# A minibinder for ribosome-binding factor A, swap by swap

The surface covered by this binder on ribosome-binding factor A, from Bacillota, had two parts. One was the face of a helix near the end of the target chain, lined with tyrosine, valine, isoleucine and leucine. The other was a neighbouring patch of strands and loop that mixed acidic, polar and hydrophobic side chains.

Target sequence: MNIERVNSELQKRITDILRNDINDPRMDSLGIITIMEVQASSDLDNCKVYISVYGGEAKGNDAIKILQSMSNYIRKLLFERMKIRKVPFLTFHLDNTLDYVSKISSLIDETNKNKK

Starting binder, 68 residues: MSLVEKTIELFDEFLAEAAVERDRGLVERKGLRLMKMVKKQWREKGYDLDELMRIMDEQEEKVLKKVQ

The predicted pose of the binder on its target:
Amino acid sequence: MNIERVNSELQKRITDILRNDINDPRMDSLGIITIMEVQASSDLDNCKVYISVYGGEAKGNDAIKILQSMSNYIRKLLFERMKIRKVPFLTFHLDNTLDYVSKISSLIDETNKNKK
Amino acid sequence: MSLVEKTIELFDEFLAEAAVERDRGLVERKGLRLMKMVKKQWREKGYDLDELMRIMDEQEEKVLKKVQ
Repeated sequence: MNIERVNSELQKRITDILRNDINDPRMDSLGIITIMEVQASSDLDNCKVYISVYGGEAKGNDAIKILQSMSNYIRKLLFERMKIRKVPFLTFHLDNTLDYVSKISSLIDETNKNKK
Repeated sequence: MSLVEKTIELFDEFLAEAAVERDRGLVERKGLRLMKMVKKQWREKGYDLDELMRIMDEQEEKVLKKVQ
């Protein structure tokens, strides 16, 4: 099994589940969720899911706690929908890459307005 | 402070936060992802790509040194 293909499939499936298949009202507090990267271990015991959240009332680590509380349910859906021998346990982690993209883009925009 | 200096400061801050987990692979991937996304936005806005590429090359070298 190619781990890169597994990571890609996990990312796609988890994205779909988070968008369409969770009826927990706490999902409303998360705002926009973007999965930046998925890293499954080679033995498929564990999978780190790096996410960015934007625009919700839940911030940072509180958003991670909400997602982590749903991890077993998400794993169950993955098991039903993926044709792999083993579905890893999921841990959710913050990724601040998009925050820094925004900071740098705003800096560039501000500098160009001032230098024309 | 110049655009280059301010951009380098933000990259250094980002790399320092990523390094907390002490995972060389993660730091490298996050650093390169940030650089790729910034290059994309710079290109879409029509800015001088040569200057952007110079900044990004310097930051790539820093990312690789920090994960050694």

The binder's first two helices lay against the target helix, around target Y100, V101, I104, L107 and I108. Its second helix also reached target M36, E37, Y50 and D95, and both helices met target N96. All structures and binding outcomes here were computed, and none was checked by experiment.

Each variant was made from the best design so far, called the reference, and compared with it. Swaps always refer to binder residues.

## 1. W42->F

W42, on the binder's second helix, rested against target I108. Swapping it for phenylalanine was predicted to boost binding, and the variant became the reference.

F42 still met target I108, as did binder K45 now, and binder T7 replaced F11 against target I104. Binder Q41 lost touch with target V101, and binder Y47 lost its hydrogen bond to target D109. The smaller ring may have let the helices settle more comfortably.

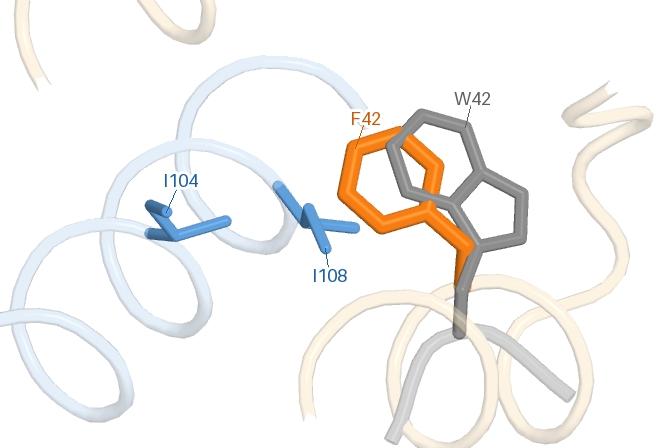
W42->F beside target I104 and I108, with the old side chain in gray, the new one in orange and target residues in blue. The close-ups each come from a single predicted structure, whose polar contacts are dashed; the text goes by what most predictions agree on, which may be fewer bonds.

## 2. F42->V

The ring of F42, lying against target I108, gave way to a small branched side chain. Predicted affinity was about the same, so the reference kept F42. V42 only grazed target I108, but binder L52 now reached that residue and binder L34 met target I104. Neighbours apparently could make up for the missing ring.

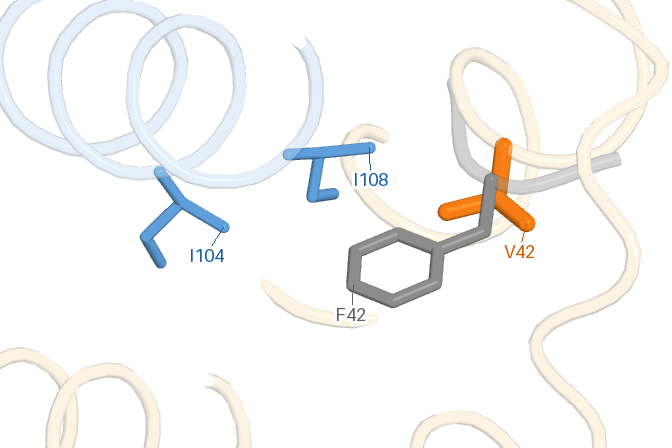
F42->V with target I104 and I108.

## 3. E13->W

On the first helix, E13 lay against target Y100 and formed a hydrogen bond with it. Tryptophan here was predicted to diminish binding sharply and was not kept. W13 scarcely reached the tyrosine, and binder R33 came away from target T97. The bulky indole probably could not fit where the flexible glutamate had lain.

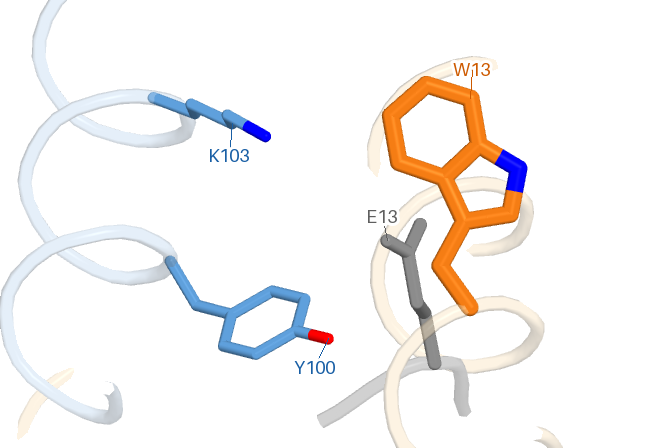
E13->W near target Y100 and K103.

## 4. Y47->F

Y47, in a binder loop, was hydrogen-bonded to target N112. Removing its hydroxyl left predicted affinity essentially unchanged, and Y47 stayed. F47 nestled against target I108, T111 and N112, while binder Q41 regained target V101. Nonpolar contact seems to have offset the lost bond.

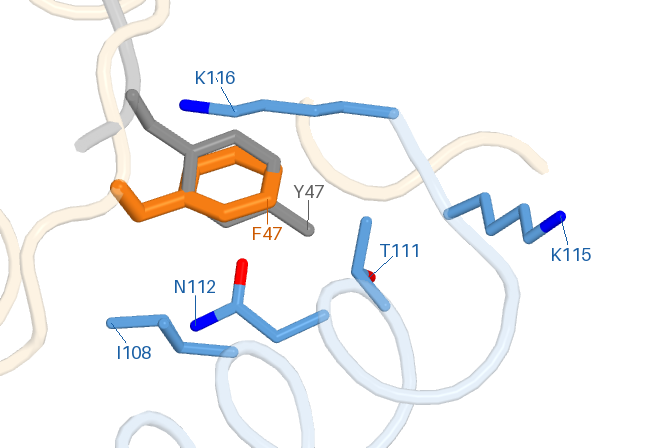
Y47->F among target I108, T111, N112, K115 and K116.

## 5. E13->D

This swap shortened E13, the partner of target Y100, by one carbon while keeping its charge. It was predicted neither to stabilize nor to destabilize the complex, and the reference stood. D13 still leaned on the tyrosine but made no hydrogen bond to it. Loss of that bond alone was therefore unlikely to explain the tryptophan result.

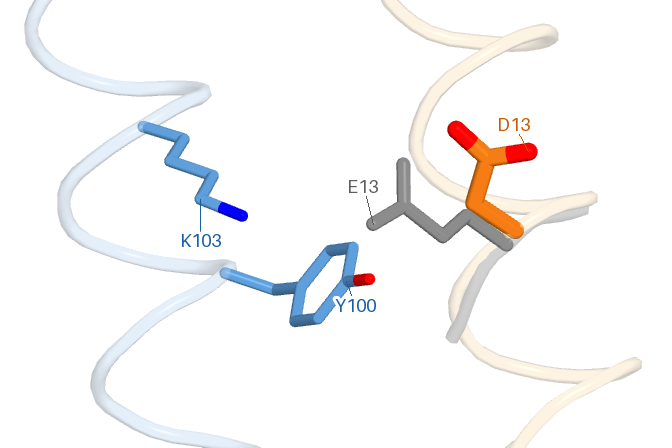
E13->D next to target Y100 and K103.

## 6. K30->V

K30 reached from the second helix to donate a hydrogen bond to target N96. With valine, predicted affinity was lower, so lysine remained. V30 only brushed target E37 and D95, although binder E17 gained packing against target Y100. A short hydrophobic side chain presumably had little to offer this polar patch.

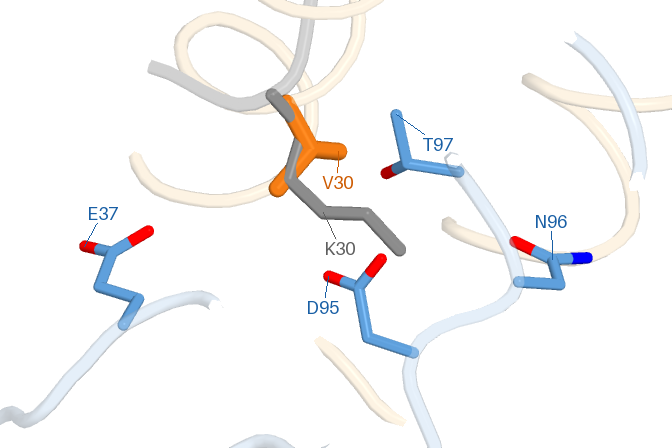
K30->V facing target E37, D95, N96 and T97.

## 7. V20->E

V20, on the first helix, had no lasting contact with the target. Glutamate made no appreciable difference to predicted binding and was not carried forward. E20 found no steady partner either, which suggests that the position lay too far from the target for its charge to matter much.

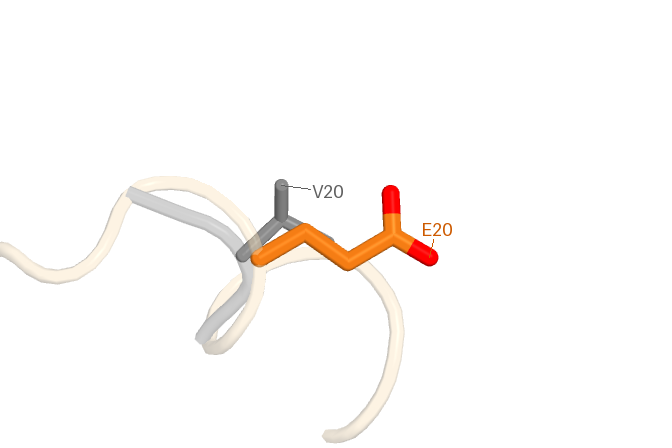
V20->E, with no target residue near enough to be drawn.

## 8. F14->S

The ring of F14, on the first helix, sat against target N96, T97 and Y100. Serine was predicted to destabilize the complex, and the reference kept its phenylalanine.

S14 formed a hydrogen bond to target N96 and still touched target Y100, but neither it nor binder R33 now covered target T97. The new bond likely could not repay the loss of a broad nonpolar surface, since polar groups must give up bonds to water before pairing with each other.

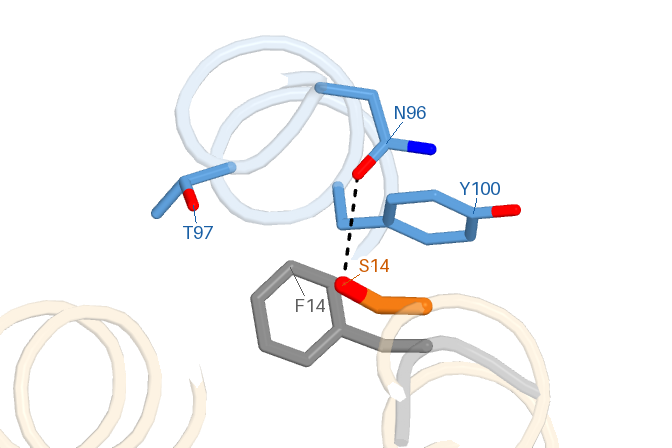
F14->S against target N96, T97 and Y100.

## 9. F42->Y

Here a hydroxyl was added to F42, the ring beside target I108. Predicted affinity held level, and F42 was retained. Y42 made the same contact with the isoleucine. With phenylalanine, valine and tyrosine all faring alike, the earlier gain at this position probably came from removing tryptophan's bulk.

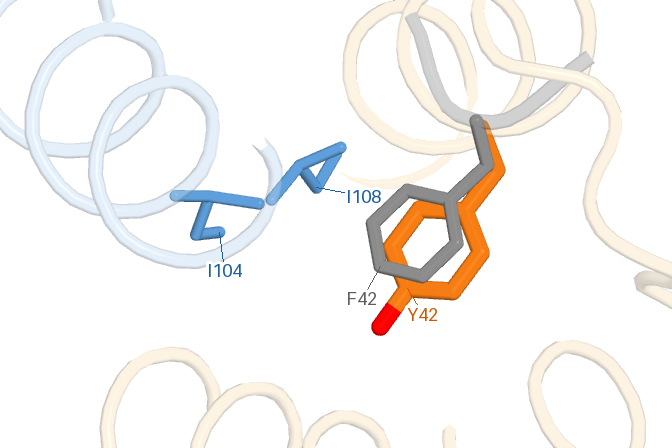
F42->Y alongside target I104 and I108.

## 10. R33->Y

R33, on the second helix, formed a salt bridge with target E37 and lay against target T97. Tyrosine was predicted to leave binding much as it was, so R33 stayed.

Y33 spread over target M36, T97 and L98. Nearby contacts shifted: binder L34 traded target T97 for I104, binder L10 left target I104, and binder M37 left target L98. The ring's packing may have roughly balanced these changes and the lost charge pair.

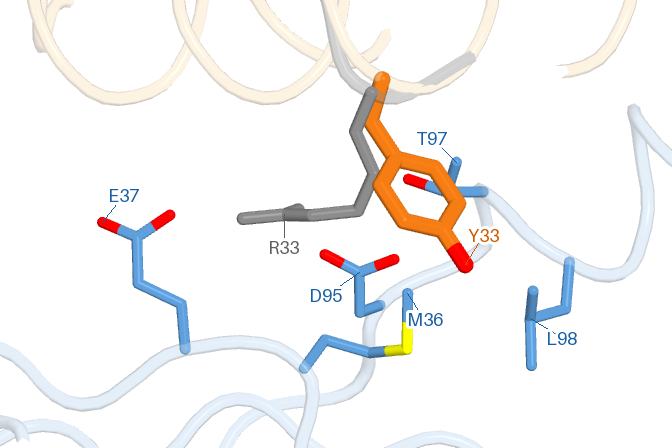
R33->Y amid target M36, E37, D95, T97 and L98.

## 11. L26->R

L26, early in the second helix, touched target Y50. Predicted affinity was higher with arginine, and this variant, carrying F42 and R26, became the reference.

R26 kept the contact with target Y50, lay along target E37, and formed salt bridges with target E37 and D95. Arginine plausibly suited the site because its hydrocarbon stem could pack as leucine had, while its positive tip reached the acids.

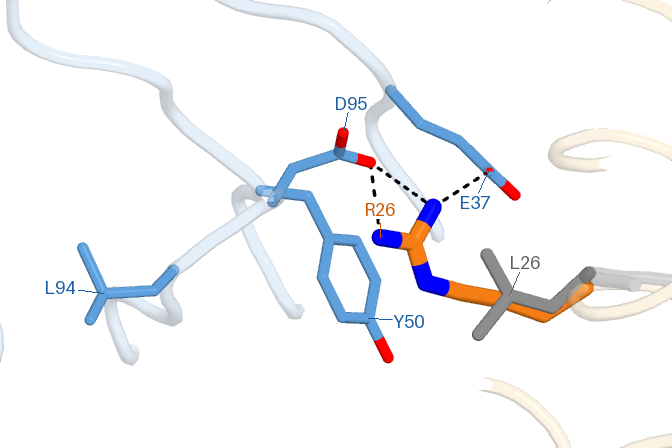
L26->R with target E37, Y50, L94 and D95.

## 12. D12->E

D12, on the first helix, made no persistent contact with the target, and glutamate lengthened it by one carbon. The swap was predicted to destabilize the complex severely and was discarded. The variant could not be placed reliably on the target. The contacts offered no explanation for so large an effect.

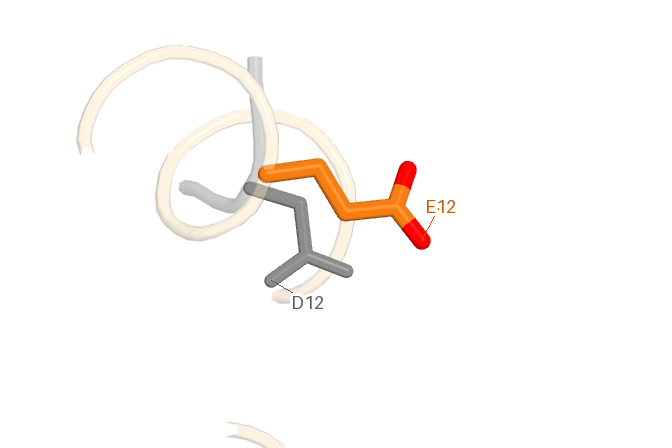
D12->E laid onto the reference's pose, with no target residue close enough to show.

## 13. L34->F

From the middle of the second helix, L34 fitted among target T97, Y100 and V101. Phenylalanine gave a far lower predicted affinity, and leucine was kept. No dependable bound arrangement emerged, so new contacts could not be assigned. A rigid, wider ring may have been too much for a space that suited leucine, even though both are hydrophobic.

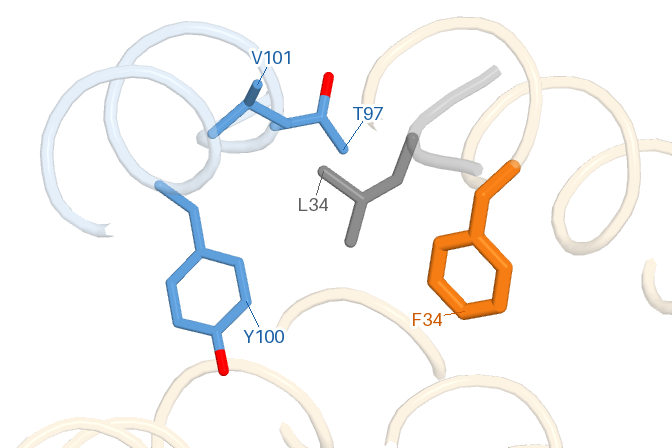
L34->F by target T97, Y100 and V101.

## 14. L3->T and Q41->V

L3, at the start of the first helix, touched target L107, I108 and T111, while Q41 on the second helix touched target V101. Together the swaps were predicted to diminish binding greatly, and neither was kept.

The binder's position on the target became uncertain. Threonine offers less hydrophobic surface than leucine, and both new residues branch next to the backbone, which helices tend to disfavor. Either swap, or both, could have been responsible.

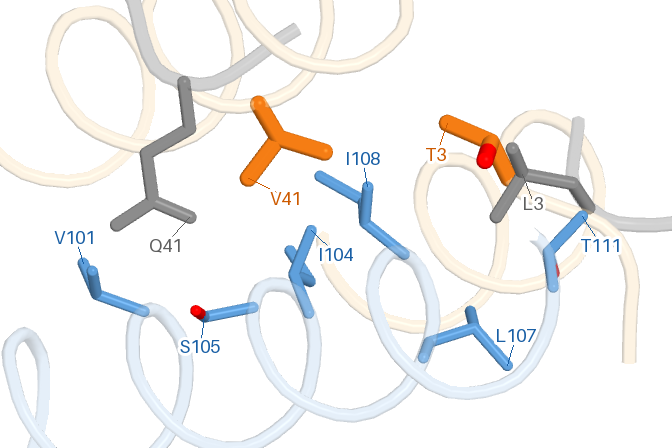
L3->T and Q41->V laid onto the reference's pose, with target V101, I104, S105, L107, I108 and T111.

## 15. M37->L and Q41->K

Binder M37 lay against target L98 and V101, and binder Q41, a turn further along the second helix, also met target V101. This pair of swaps was predicted to stabilize the complex, and both entered the reference.

L37 and K41 each touched target V101, and position 37 no longer reached target L98, so the contacts did not explain the gain. Leucine is less flexible than methionine, and lysine might have complemented the target's nearby acids, but neither swap was tested alone.

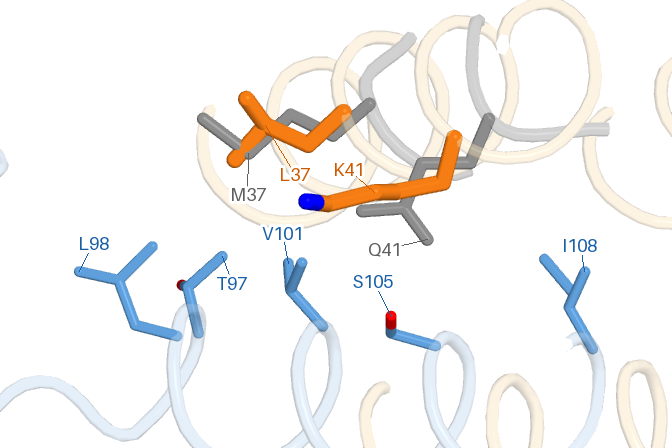
M37->L and Q41->K opposite target T97, L98, V101, S105 and I108.

## 16. L3->I and E13->D

L3 covered target L107, I108 and T111, and E13 held target Y100 through packing and a hydrogen bond. Predicted affinity was lower for the double swap, leaving the reference as it was.

I3 lost target T111, and D13 hardly met target Y100. Binder L10 also slipped off that tyrosine, and binder F14 off target N96 and T97, suggesting that the first helix had shifted. E13->D alone had been neutral in an earlier reference, which points tentatively to L3->I or to the combination.

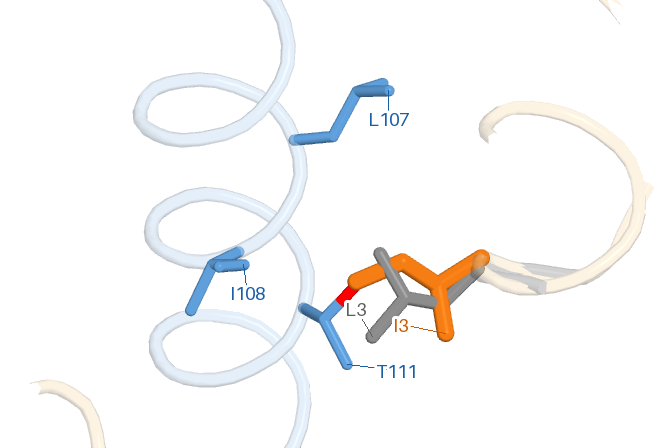
L3->I near target L107, I108 and T111.

## 17. K30->Y and R33->T

K30 was hydrogen-bonded to target N96. In this reference, R33 bonded to the backbone of target M36 and lay against target M36 and T97. Replacing both was predicted to destabilize the complex markedly, and the variant was dropped.

Y30 took over the backbone bond and touched target D95, but T33 had no stable partner, and binder L34 lost target T97. Removing two positive charges beside an acidic patch may have hurt, as may the shorter reach at position 33. Their shares could not be separated.

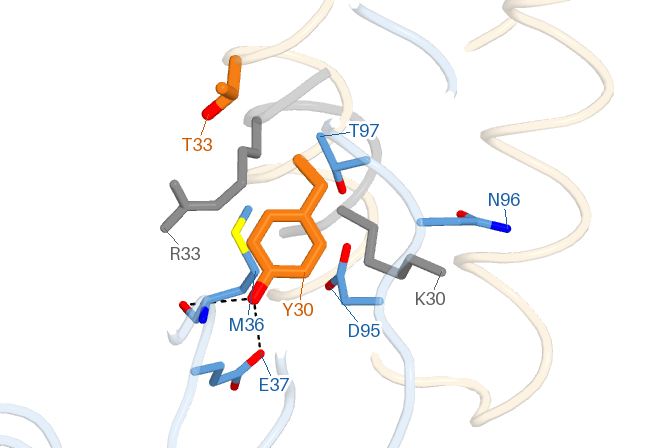
K30->Y and R33->T with target M36, E37, D95, N96 and T97.

## 18. R26->L

R26 bridged to target E37 and D95 and rested on target Y50. Returning it to leucine was predicted to diminish binding, so arginine stayed.

L26 kept only the tyrosine contact. Binder R33 left target M36 and paired with both acids instead. This suggests that R26 helped partly by satisfying those acids, leaving R33 free for other contacts.

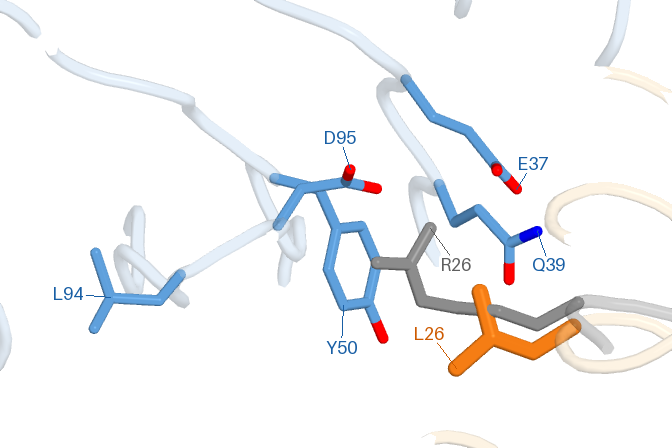
R26->L beside target E37, Q39, Y50, L94 and D95.

## 19. L10->R and K30->L

L10, on the first helix, sat among target Y100, K103, I104 and L107, while K30 bonded to target N96. Predicted affinity was much lower after these swaps, and neither was adopted.

R10 merely skimmed target I104 and L107, L30 made only glancing contact with target T97, and binder E13 lost its bond to target Y100. A positive charge probably fitted poorly in a largely hydrophobic site beside target K103. However, valine at position 30 had already been unfavorable, so leucine there may also have contributed.

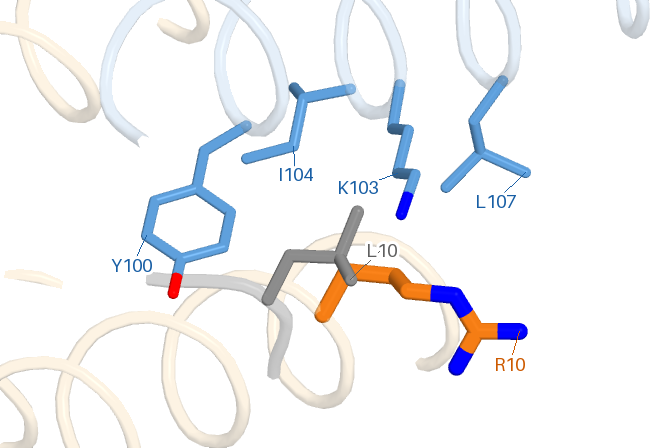
L10->R among target Y100, K103, I104 and L107.

## The best design and what the target wants

The best design was variant 15, which carried L26->R, M37->L, Q41->K and W42->F. Its predicted affinity was far higher than that of the starting binder, and its interface was modelled with confidence.

Final sequence: MSLVEKTIELFDEFLAEAAVERDRGRVERKGLRLMKLVKKKFREKGYDLDELMRIMDEQEEKVLKKVQ

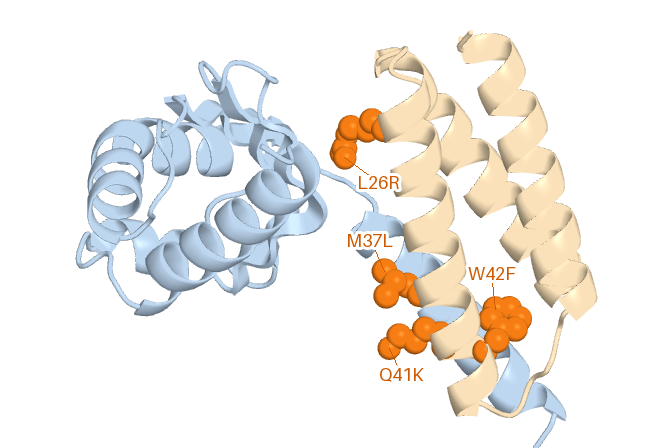
The whole final complex, with the target in pale blue, the binder in pale orange and the side chains that differ from the start as orange spheres.

Along the target helix, the predictions favored hydrophobic side chains of well-matched size. Binder L3, L10, F14 and L34 covered the stretch from target N96 to T111, and every variant that altered one of them had lower predicted affinity, although L3 and L10 were changed only in pairs. Binder L37 and K41 were favored together over target V101. Opposite target I108, position 42 did better with phenylalanine than with tryptophan, and also accepted valine or tyrosine.

At the polar patch, the predictions favored long, positively charged side chains: arginine at binder position 26 for target E37 and D95, and lysine at position 30 for target N96. Position 33 accepted arginine or tyrosine, both large enough to reach target M36 and T97. Beside target Y100, position 13 suited glutamate, with aspartate tolerated as a single swap. Binder positions 20 and 47 were indifferent to the one swap tried at each.

The predictions argued against extra bulk at binder positions 13, 34 and 42, a small polar residue at 14, and aliphatic replacements for the charges at 26 and 30. They also gave reason to check even mild swaps away from the interface, since lengthening binder D12 by a single carbon was enough to lower predicted affinity steeply.